Substitutions in an antibody Fv directed against a Yersinia fimbrial protein

The starting design was an antibody Fv that had no reliably modelled position on its target, a fimbrial protein from Yersinia. All structures and effects on binding described here were estimates from structure prediction, not measurements.

Target sequence: MMIRGIKRYAGVSLLFLSMALPPEAGAATSDTATIEVTLINNQPTCSLGFNGSNAASLNYDLGVISDGRKTHAPFTVDITCQGNTPVKTALKAKNQNGSLVAGNDIMVLPIDGNAGSSGPLLWLENNGKSVMLTGNDTDAFCIQTGINNSCHLSPVTEVSTSDPRGQISATIRFDVVYPA

Starting design: VH: EVKLHQSGAELVNPGASVKISCKAPGYEIHSYYMEWVKQRPGHGLEWIGEINTYSGRTNYNEKFKDKATFTADTSSNTAYMQLSSLTSDDSAVYYCAKLREYYWGQGTTVTVSS VL: DIELTQSPSSMYASLGERVTITCKASQDLGQTLNWFQQKPGKSPKTLIYHASNLWDGVPSRFSGSGSGQDYSLIISSLEFEDMGIYYCLQLVETPQTFGGGTKLELK

Co-folded model of the target and the binder:
Amino acid sequence: MMIRGIKRYAGVSLLFLSMALPPEAGAATSDTATIEVTLINNQPTCSLGFNGSNAASLNYDLGVISDGRKTHAPFTVDITCQGNTPVKTALKAKNQNGSLVAGNDIMVLPIDGNAGSSGPLLWLENNGKSVMLTGNDTDAFCIQTGINNSCHLSPVTEVSTSDPRGQISATIRFDVVYPA
Amino acid sequence: EVKLHQSGAELVNPGASVKISCKAPGYEIHSYYMEWVKQRPGHGLEWIGEINTYSGRTNYNEKFKDKATFTADTSSNTAYMQLSSLTSDDSAVYYCAKLREYYWGQGTTVTVSS
Amino acid sequence: DIELTQSPSSMYASLGERVTITCKASQDLGQTLNWFQQKPGKSPKTLIYHASNLWDGVPSRFSGSGSGQDYSLIISSLEFEDMGIYYCLQLVETPQTFGGGTKLELK
Repeated sequence: MMIRGIKRYAGVSLLFLSMALPPEAGAATSDTATIEVTLINNQPTCSLGFNGSNAASLNYDLGVISDGRKTHAPFTVDITCQGNTPVKTALKAKNQNGSLVAGNDIMVLPIDGNAGSSGPLLWLENNGKSVMLTGNDTDAFCIQTGINNSCHLSPVTEVSTSDPRGQISATIRFDVVYPA
Repeated sequence: EVKLHQSGAELVNPGASVKISCKAPGYEIHSYYMEWVKQRPGHGLEWIGEINTYSGRTNYNEKFKDKATFTADTSSNTAYMQLSSLTSDDSAVYYCAKLREYYWGQGTTVTVSS
Repeated sequence: DIELTQSPSSMYASLGERVTITCKASQDLGQTLNWFQQKPGKSPKTLIYHASNLWDGVPSRFSGSGSGQDYSLIISSLEFEDMGIYYCLQLVETPQTFGGGTKLELK
């Protein structure tokens, strides 16, 4: 399972009334952002999908992101296991292309493929809490026991006027964890 | 239940400043934002703004950007809101909150005498 | 800024009655809408998060529904302890905004 997000431009420049296509101008720049997410299942007794489908990836388009903090509509990672016996599952997530900051739950996003120093920021929330993006089993989240387990994840962006402008993308890999 | 502990009530003169503290438990590592909310009878609830306690970045409601200033001290897990140039309109109960973790402080009543 | 309009602003209801409170947003919230209750002199307490999810410890008589711009809080069978003021809250973007509140009183 793979989710792919593509970031777009957010922000305002001296050419703010122009809805310029990516990235060139300080024109009406928009930090349109998407999240590219990959699911890996090492235990083939369960099916994984996004938003109720069996897709191996999701391209989540965050649209135009403006200055400030914005919580975006959730997507789901769905875990359907064989049989009718409840299965205990969790998820772990790993940043693939950004920098992690203190706490290892926040990405500083690359702009036009180049590493940024302070923002824009992206993180994911499950049940109102940010998730760790380390890929470590000990940082797993969304622990559920059921026949059909579903984890709701809301992307959150934070953009300030001092952040670089351009095309932003994040790539995040999800794996299923089977806790004891 | 109350997970955030705010400083006590304040009775202050017009034109003064007040600084409200909000102490969080040392284990609230899942959300970096501390939110501030104003409540007055007849005016409902108003979001004043927030501080990202990791980055120090702030987002203010435009209505309050010249009224409130947020700071945080990560070593003591305490956030602060300073209200300046107080008028009678600033008399209210002020809450700190972690809205995404569903915690609220007990509230701090500020009364600006006439 | 996202405006939230609650209806009704106040109401009286009898024990056991089904109560519905609505919240209309000025734009699509993508279900990033919470409901909370506040009793006089007390801190707010969350009931529903993400439009329809029941918060831990909240009685099952509370439920939420809605999408887009239109959301509802439902109390299936009103109890005495449900008196108070109910608010919706959007967490979609800053500034975060609240509905005007719905005061619920028992007959």

The prefixes H: and L: mark the heavy and light chains, and unprefixed residues belong to the target. Numbering runs sequentially along each chain. Each variant was compared with the best design so far, called the template.

The first variant combined H:Y33->R in CDR-H1 with H:R57->Y in CDR-H2, neither original residue having a definable contact. In the model, the pair appeared to impair binding. The placement remained uncertain, so no contact could explain why.

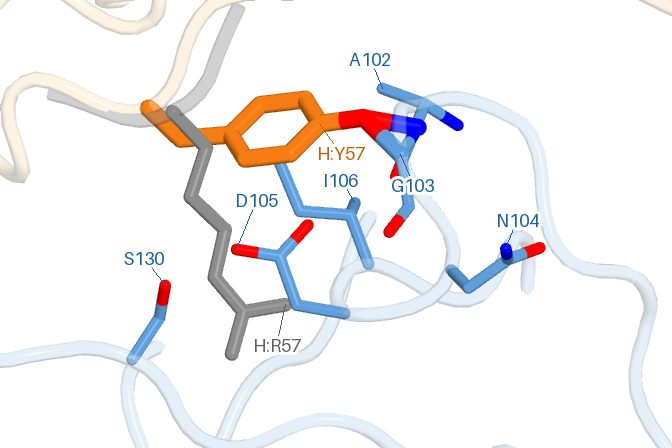
H:R57->Y near A102 to I106 and S130, with the template overlaid on the variant's pose and, as in all close-ups, the old side chain gray, the new one orange and target residues blue. Here and below, any dashes link polar atoms that lie close in one sampled model; the text follows the consensus of the predictions, so the two can differ.

L:T94->D replaced a CDR-L3 threonine with no established partner. Predicted recognition was poorer than in the template. The added negative charge brought no dependable pose.

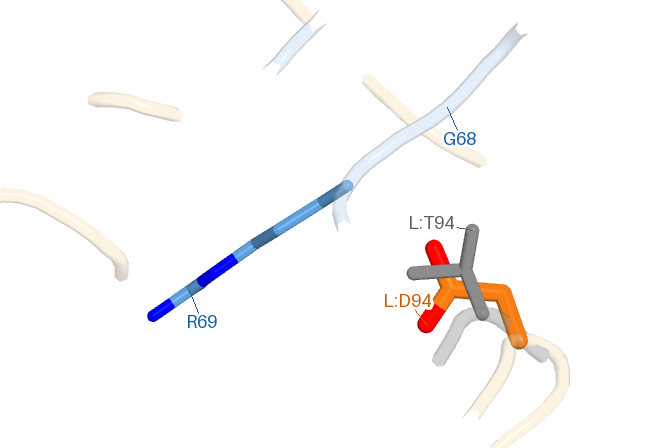
L:T94->D beside G68 and R69.

H:E50->I removed a CDR-H2 acid whose contacts were likewise unknown. This variant was predicted to be the weaker binder, for reasons its unsettled pose could not reveal.

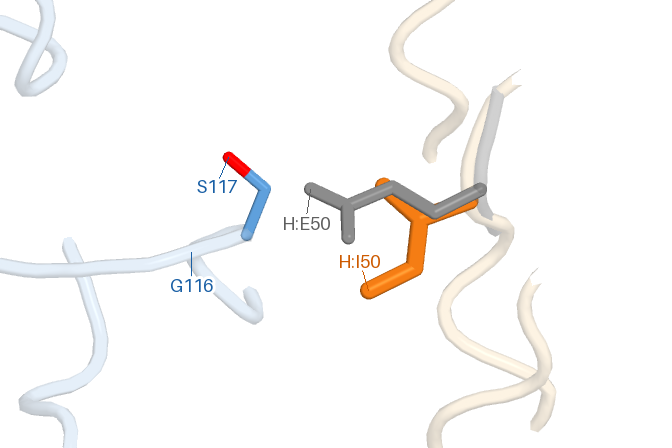
H:E50->I near G116 and S117, with the template overlaid on the variant's pose.

H:R57->L was paired with L:G30->R in CDR-L1, again without known contacts. Predicted binding went down. The Fv still had no clear position, and the starting design remained the template.

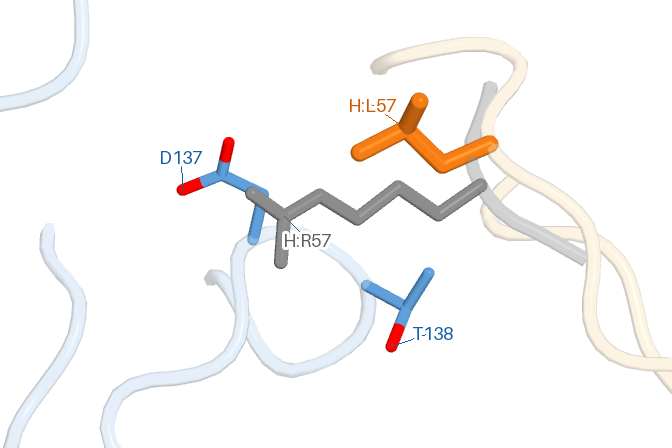
H:R57->L near D137 and T138, with the template overlaid on the variant's pose.

H:Y32->M in CDR-H1 and H:R100->K in CDR-H3 altered two more residues without assignable partners. The variant was predicted to perform better and became the template. A credible pose now emerged, in which H:K100 formed a salt bridge with the strand residue E125, despite lying near the positive R69. H:M32 had no clear role. The salt bridge may have helped settle the Fv, but neither substitution was tested alone.

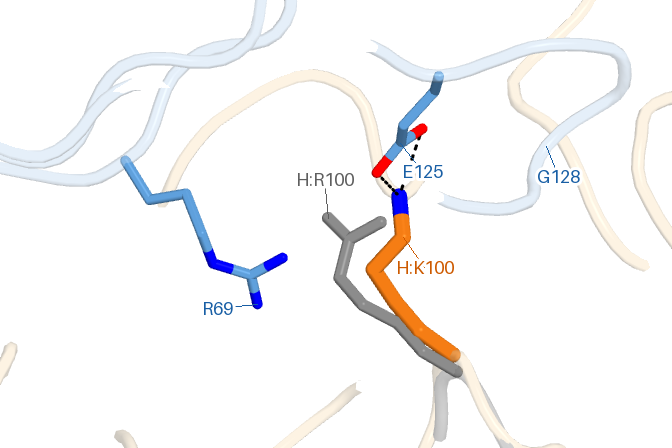
H:R100->K with R69, E125 and G128, with the template overlaid on the variant's pose.

H:Y33->R was next combined with L:V92->L in CDR-L3. The tyrosine had rested against R69, W123 and E158 and hydrogen-bonded to E158, while the valine had made a backbone hydrogen bond with T71. In the model, binding was severely impaired. The pose became uncertain again. Repulsion between the new arginine and R69 was one possible cause, although the larger leucine could also have interfered.

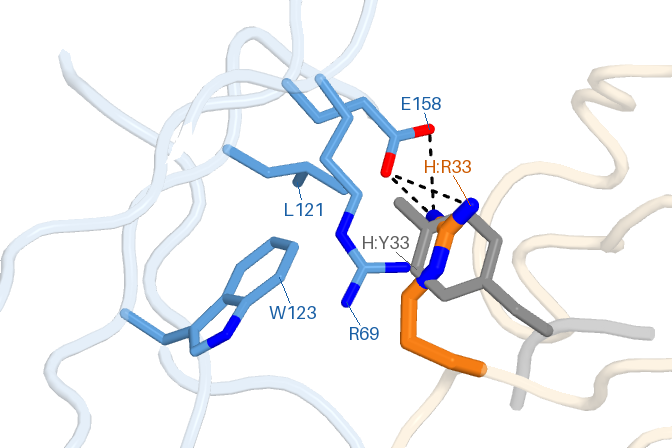
H:Y33->R among R69, L121, W123 and E158.

H:I29->F and H:Y33->I changed a CDR-H1 residue that grazed G103 and the same tyrosine. Predicted recognition was about equal to that of the template, which was kept. H:F29 found no lasting partner, and H:I33 only brushed R69 and E158. H:R57 stopped packing against E158, and H:E50 came close to that like-charged residue. The tyrosine's hydrogen bond thus seemed dispensable, at least in this pairing.

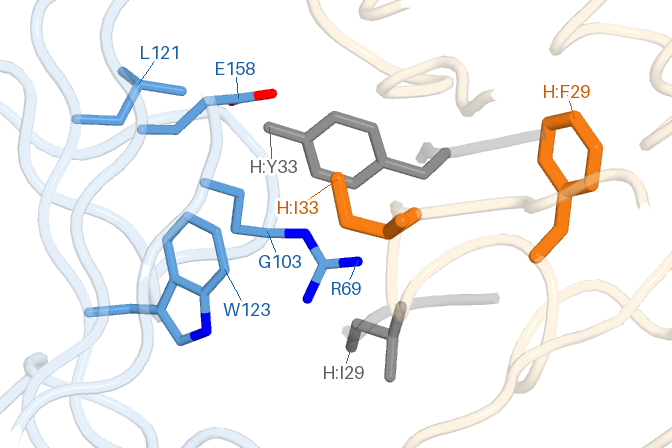
H:Y33->I and H:I29->F with R69, G103, L121, W123 and E158.

L:N53->M in CDR-L2 replaced a hydrogen-bond partner of N127, and L:E93->H in CDR-L3 replaced an acid lying against K70. The variant was predicted to be by far the weaker binder. It had no trustworthy pose. Methionine could not reproduce the asparagine's hydrogen bond, and histidine offered the lysine no negative charge, so either change might have been responsible.

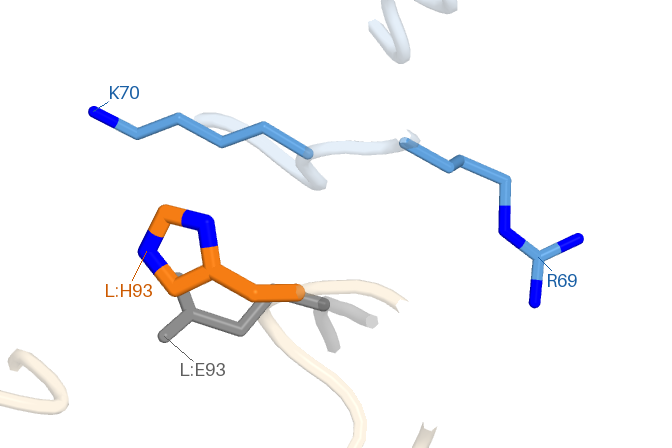
L:E93->H beside R69 and K70.

H:E50->I returned with L:V92->P, at positions that had supplied a salt bridge to R69 and the backbone bond to T71. Predicted binding fell. The Fv adopted a different pose, with H:I50 against V101 and A102 and L:P92 making no persistent contact. Isoleucine lacks the charge, and proline the backbone NH, so two anchors on the same strand were probably weakened together.

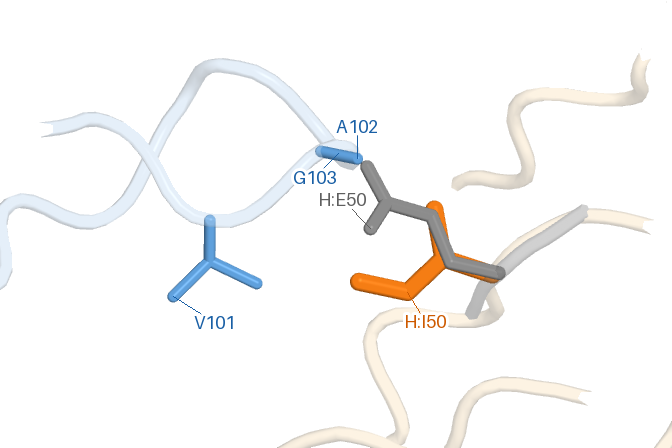
H:E50->I near V101, A102 and G103, with the template overlaid on the variant's pose.

L:G30->Y placed an aromatic ring where glycine had made no stable contact. The variant was predicted to perform far better and became the template. The tyrosine lay against the loop residues H72, A73 and P74. Its broad ring probably covered a largely nonpolar surface that glycine had left exposed, and here the gain belonged to a single substitution.

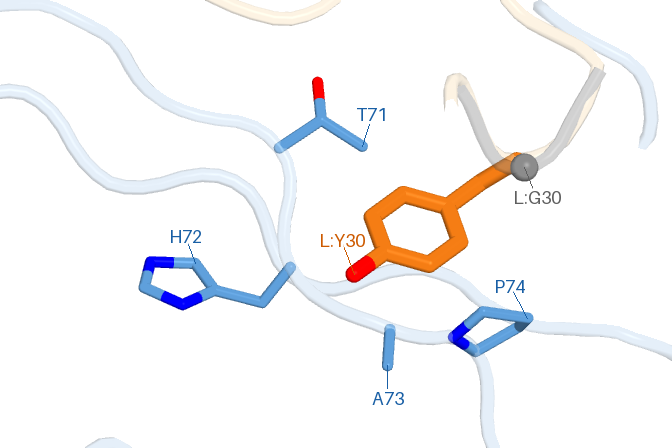
L:G30->Y with T71, H72, A73 and P74.

H:L99->R changed a CDR-H3 residue with no regular partner, while L:V92->A shortened the valine whose backbone bonded to T71. Together they appeared to enhance modelled binding, and both were carried forward. H:R99 formed a salt bridge with E125 and packed against R69 despite their shared charge. L:A92 kept the backbone bonds, L:Y30 reached T71, and both L:Q96 and the backbone of L:L91 gained hydrogen bonds to R69. Meanwhile, H:Y33 lost its packing against R69 and W123, and H:M32 lost a contact with I106. The salt bridge and a closer fit of CDR-L3 were both plausible, but inseparable, explanations.

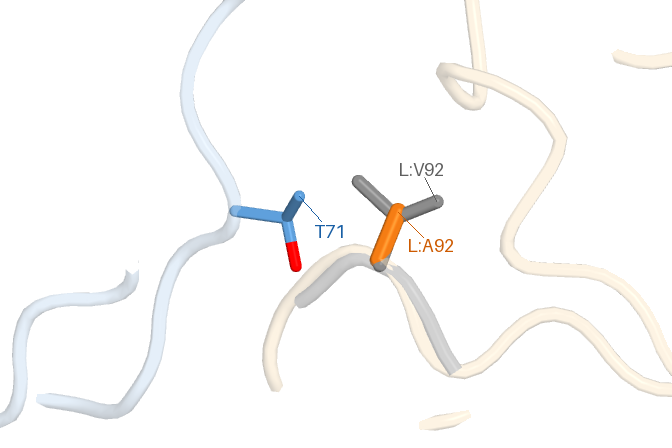
L:V92->A beside T71.

L:S52->T added a methyl group to a CDR-L2 residue that did not engage the target. Predicted recognition was essentially unchanged, and the template was kept. The threonine also stayed clear of the target, presumably leaving it little to influence.

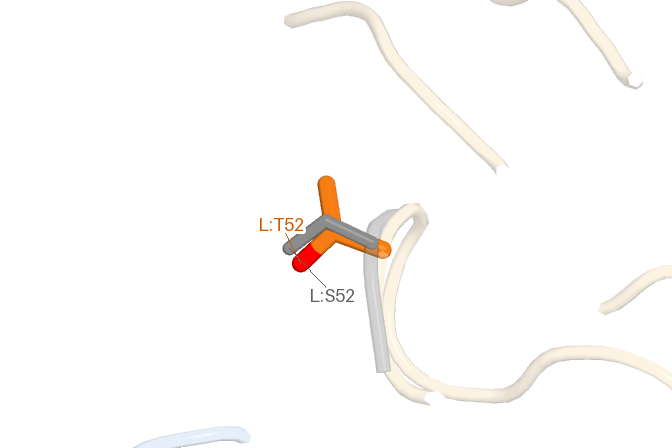
L:S52->T, with no target residue close enough to be drawn.

H:Y54->H and H:R57->T both lay in CDR-H2. The tyrosine had packed against A102. The arginine had formed salt bridges with E158 and D163, lain against L121 and hydrogen-bonded to the S118 backbone. The variant was predicted to be the weaker binder. H:H54 lost touch with the target and H:T57 merely grazed S160, while the H:R99 bridge to E125 and the L:Q96 bond to R69 also disappeared. Loss of the long, charged arginine was the likelier cause, though it was not isolated.

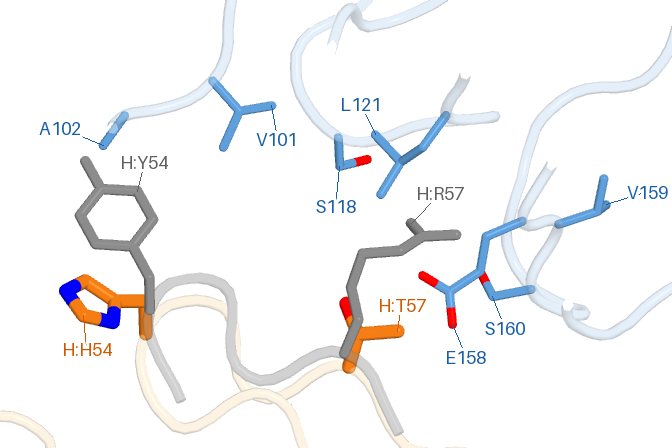
H:R57->T and H:Y54->H with V101, A102, S118, L121 and E158 to S160.

H:Y54->I changed only the residue resting on A102. Predicted binding was about flat, and the tyrosine was retained. Isoleucine packed against the same alanine, suggesting that a nonpolar contact sufficed there.

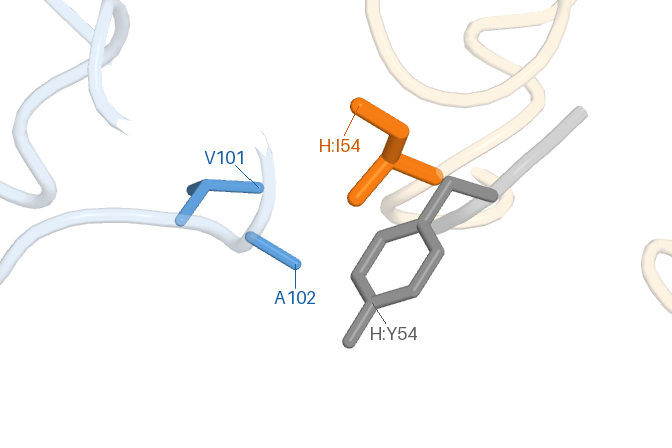
H:Y54->I beside V101 and A102.

L:Q96->S shortened a CDR-L3 residue that packed against and hydrogen-bonded to R69. The variant was predicted to perform on par with the template and was not adopted. Serine gave up the packing but kept the hydrogen bond, and H:Y33 regained contact with W123. Polarity apparently mattered more than length.

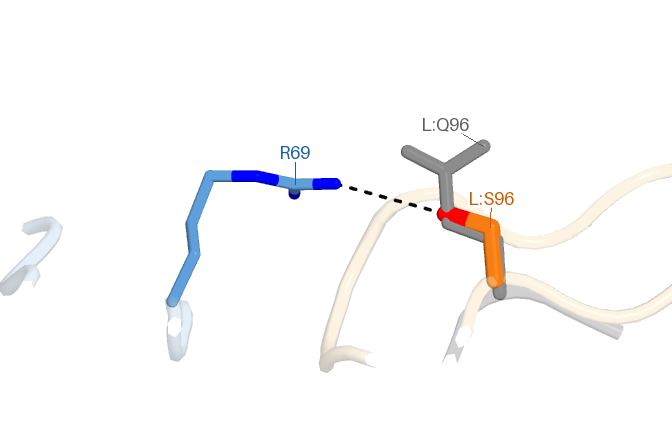
L:Q96->S beside R69.

The best design overall therefore carried H:Y32->M, H:L99->R, H:R100->K, L:G30->Y and L:V92->A. It had a confidently modelled interface and was predicted to bind far better than the starting design.

Final design: VH: EVKLHQSGAELVNPGASVKISCKAPGYEIHSMYMEWVKQRPGHGLEWIGEINTYSGRTNYNEKFKDKATFTADTSSNTAYMQLSSLTSDDSAVYYCAKRKEYYWGQGTTVTVSS VL: DIELTQSPSSMYASLGERVTITCKASQDLYQTLNWFQQKPGKSPKTLIYHASNLWDGVPSRFSGSGSGQDYSLIISSLEFEDMGIYYCLQLAETPQTFGGGTKLELK

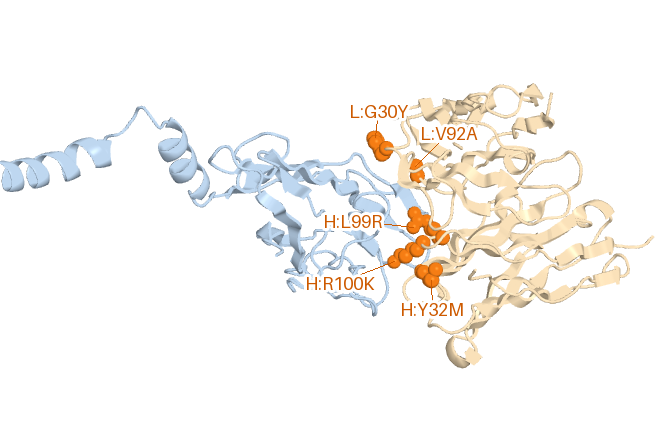
The final complex, with the target pale blue, the binder pale orange and side chains that differ from the start shown as orange spheres.

The predictions favored a binder anchored on the strand from R69 to T71. R69 was met by an acid at H:50, a polar side chain at L:96 and backbone bonds from L:L91 and L:T94, while L:E93 lay against K70 and the backbone of a small residue at L:92 bonded to T71. The clearest single gain came from tyrosine at L:30, covering H72 to P74. Arginines at H:99 and H:57 suited the acidic E125 and the E158/D163 pair, respectively. At the edge, L:N53, L:H50 and the framework residue L:Y49 met the loop from N127 to K129, and either tyrosine or isoleucine served at H:54.

The predictions argued against isoleucine at H:50 and aspartate at L:94, although both were tested alone only before a pose had emerged. With the caveat that they were tested in pairs, they also disfavored removing H:R57, placing arginine at H:33, placing leucine or proline at L:92, and replacing L:N53 and L:E93 together.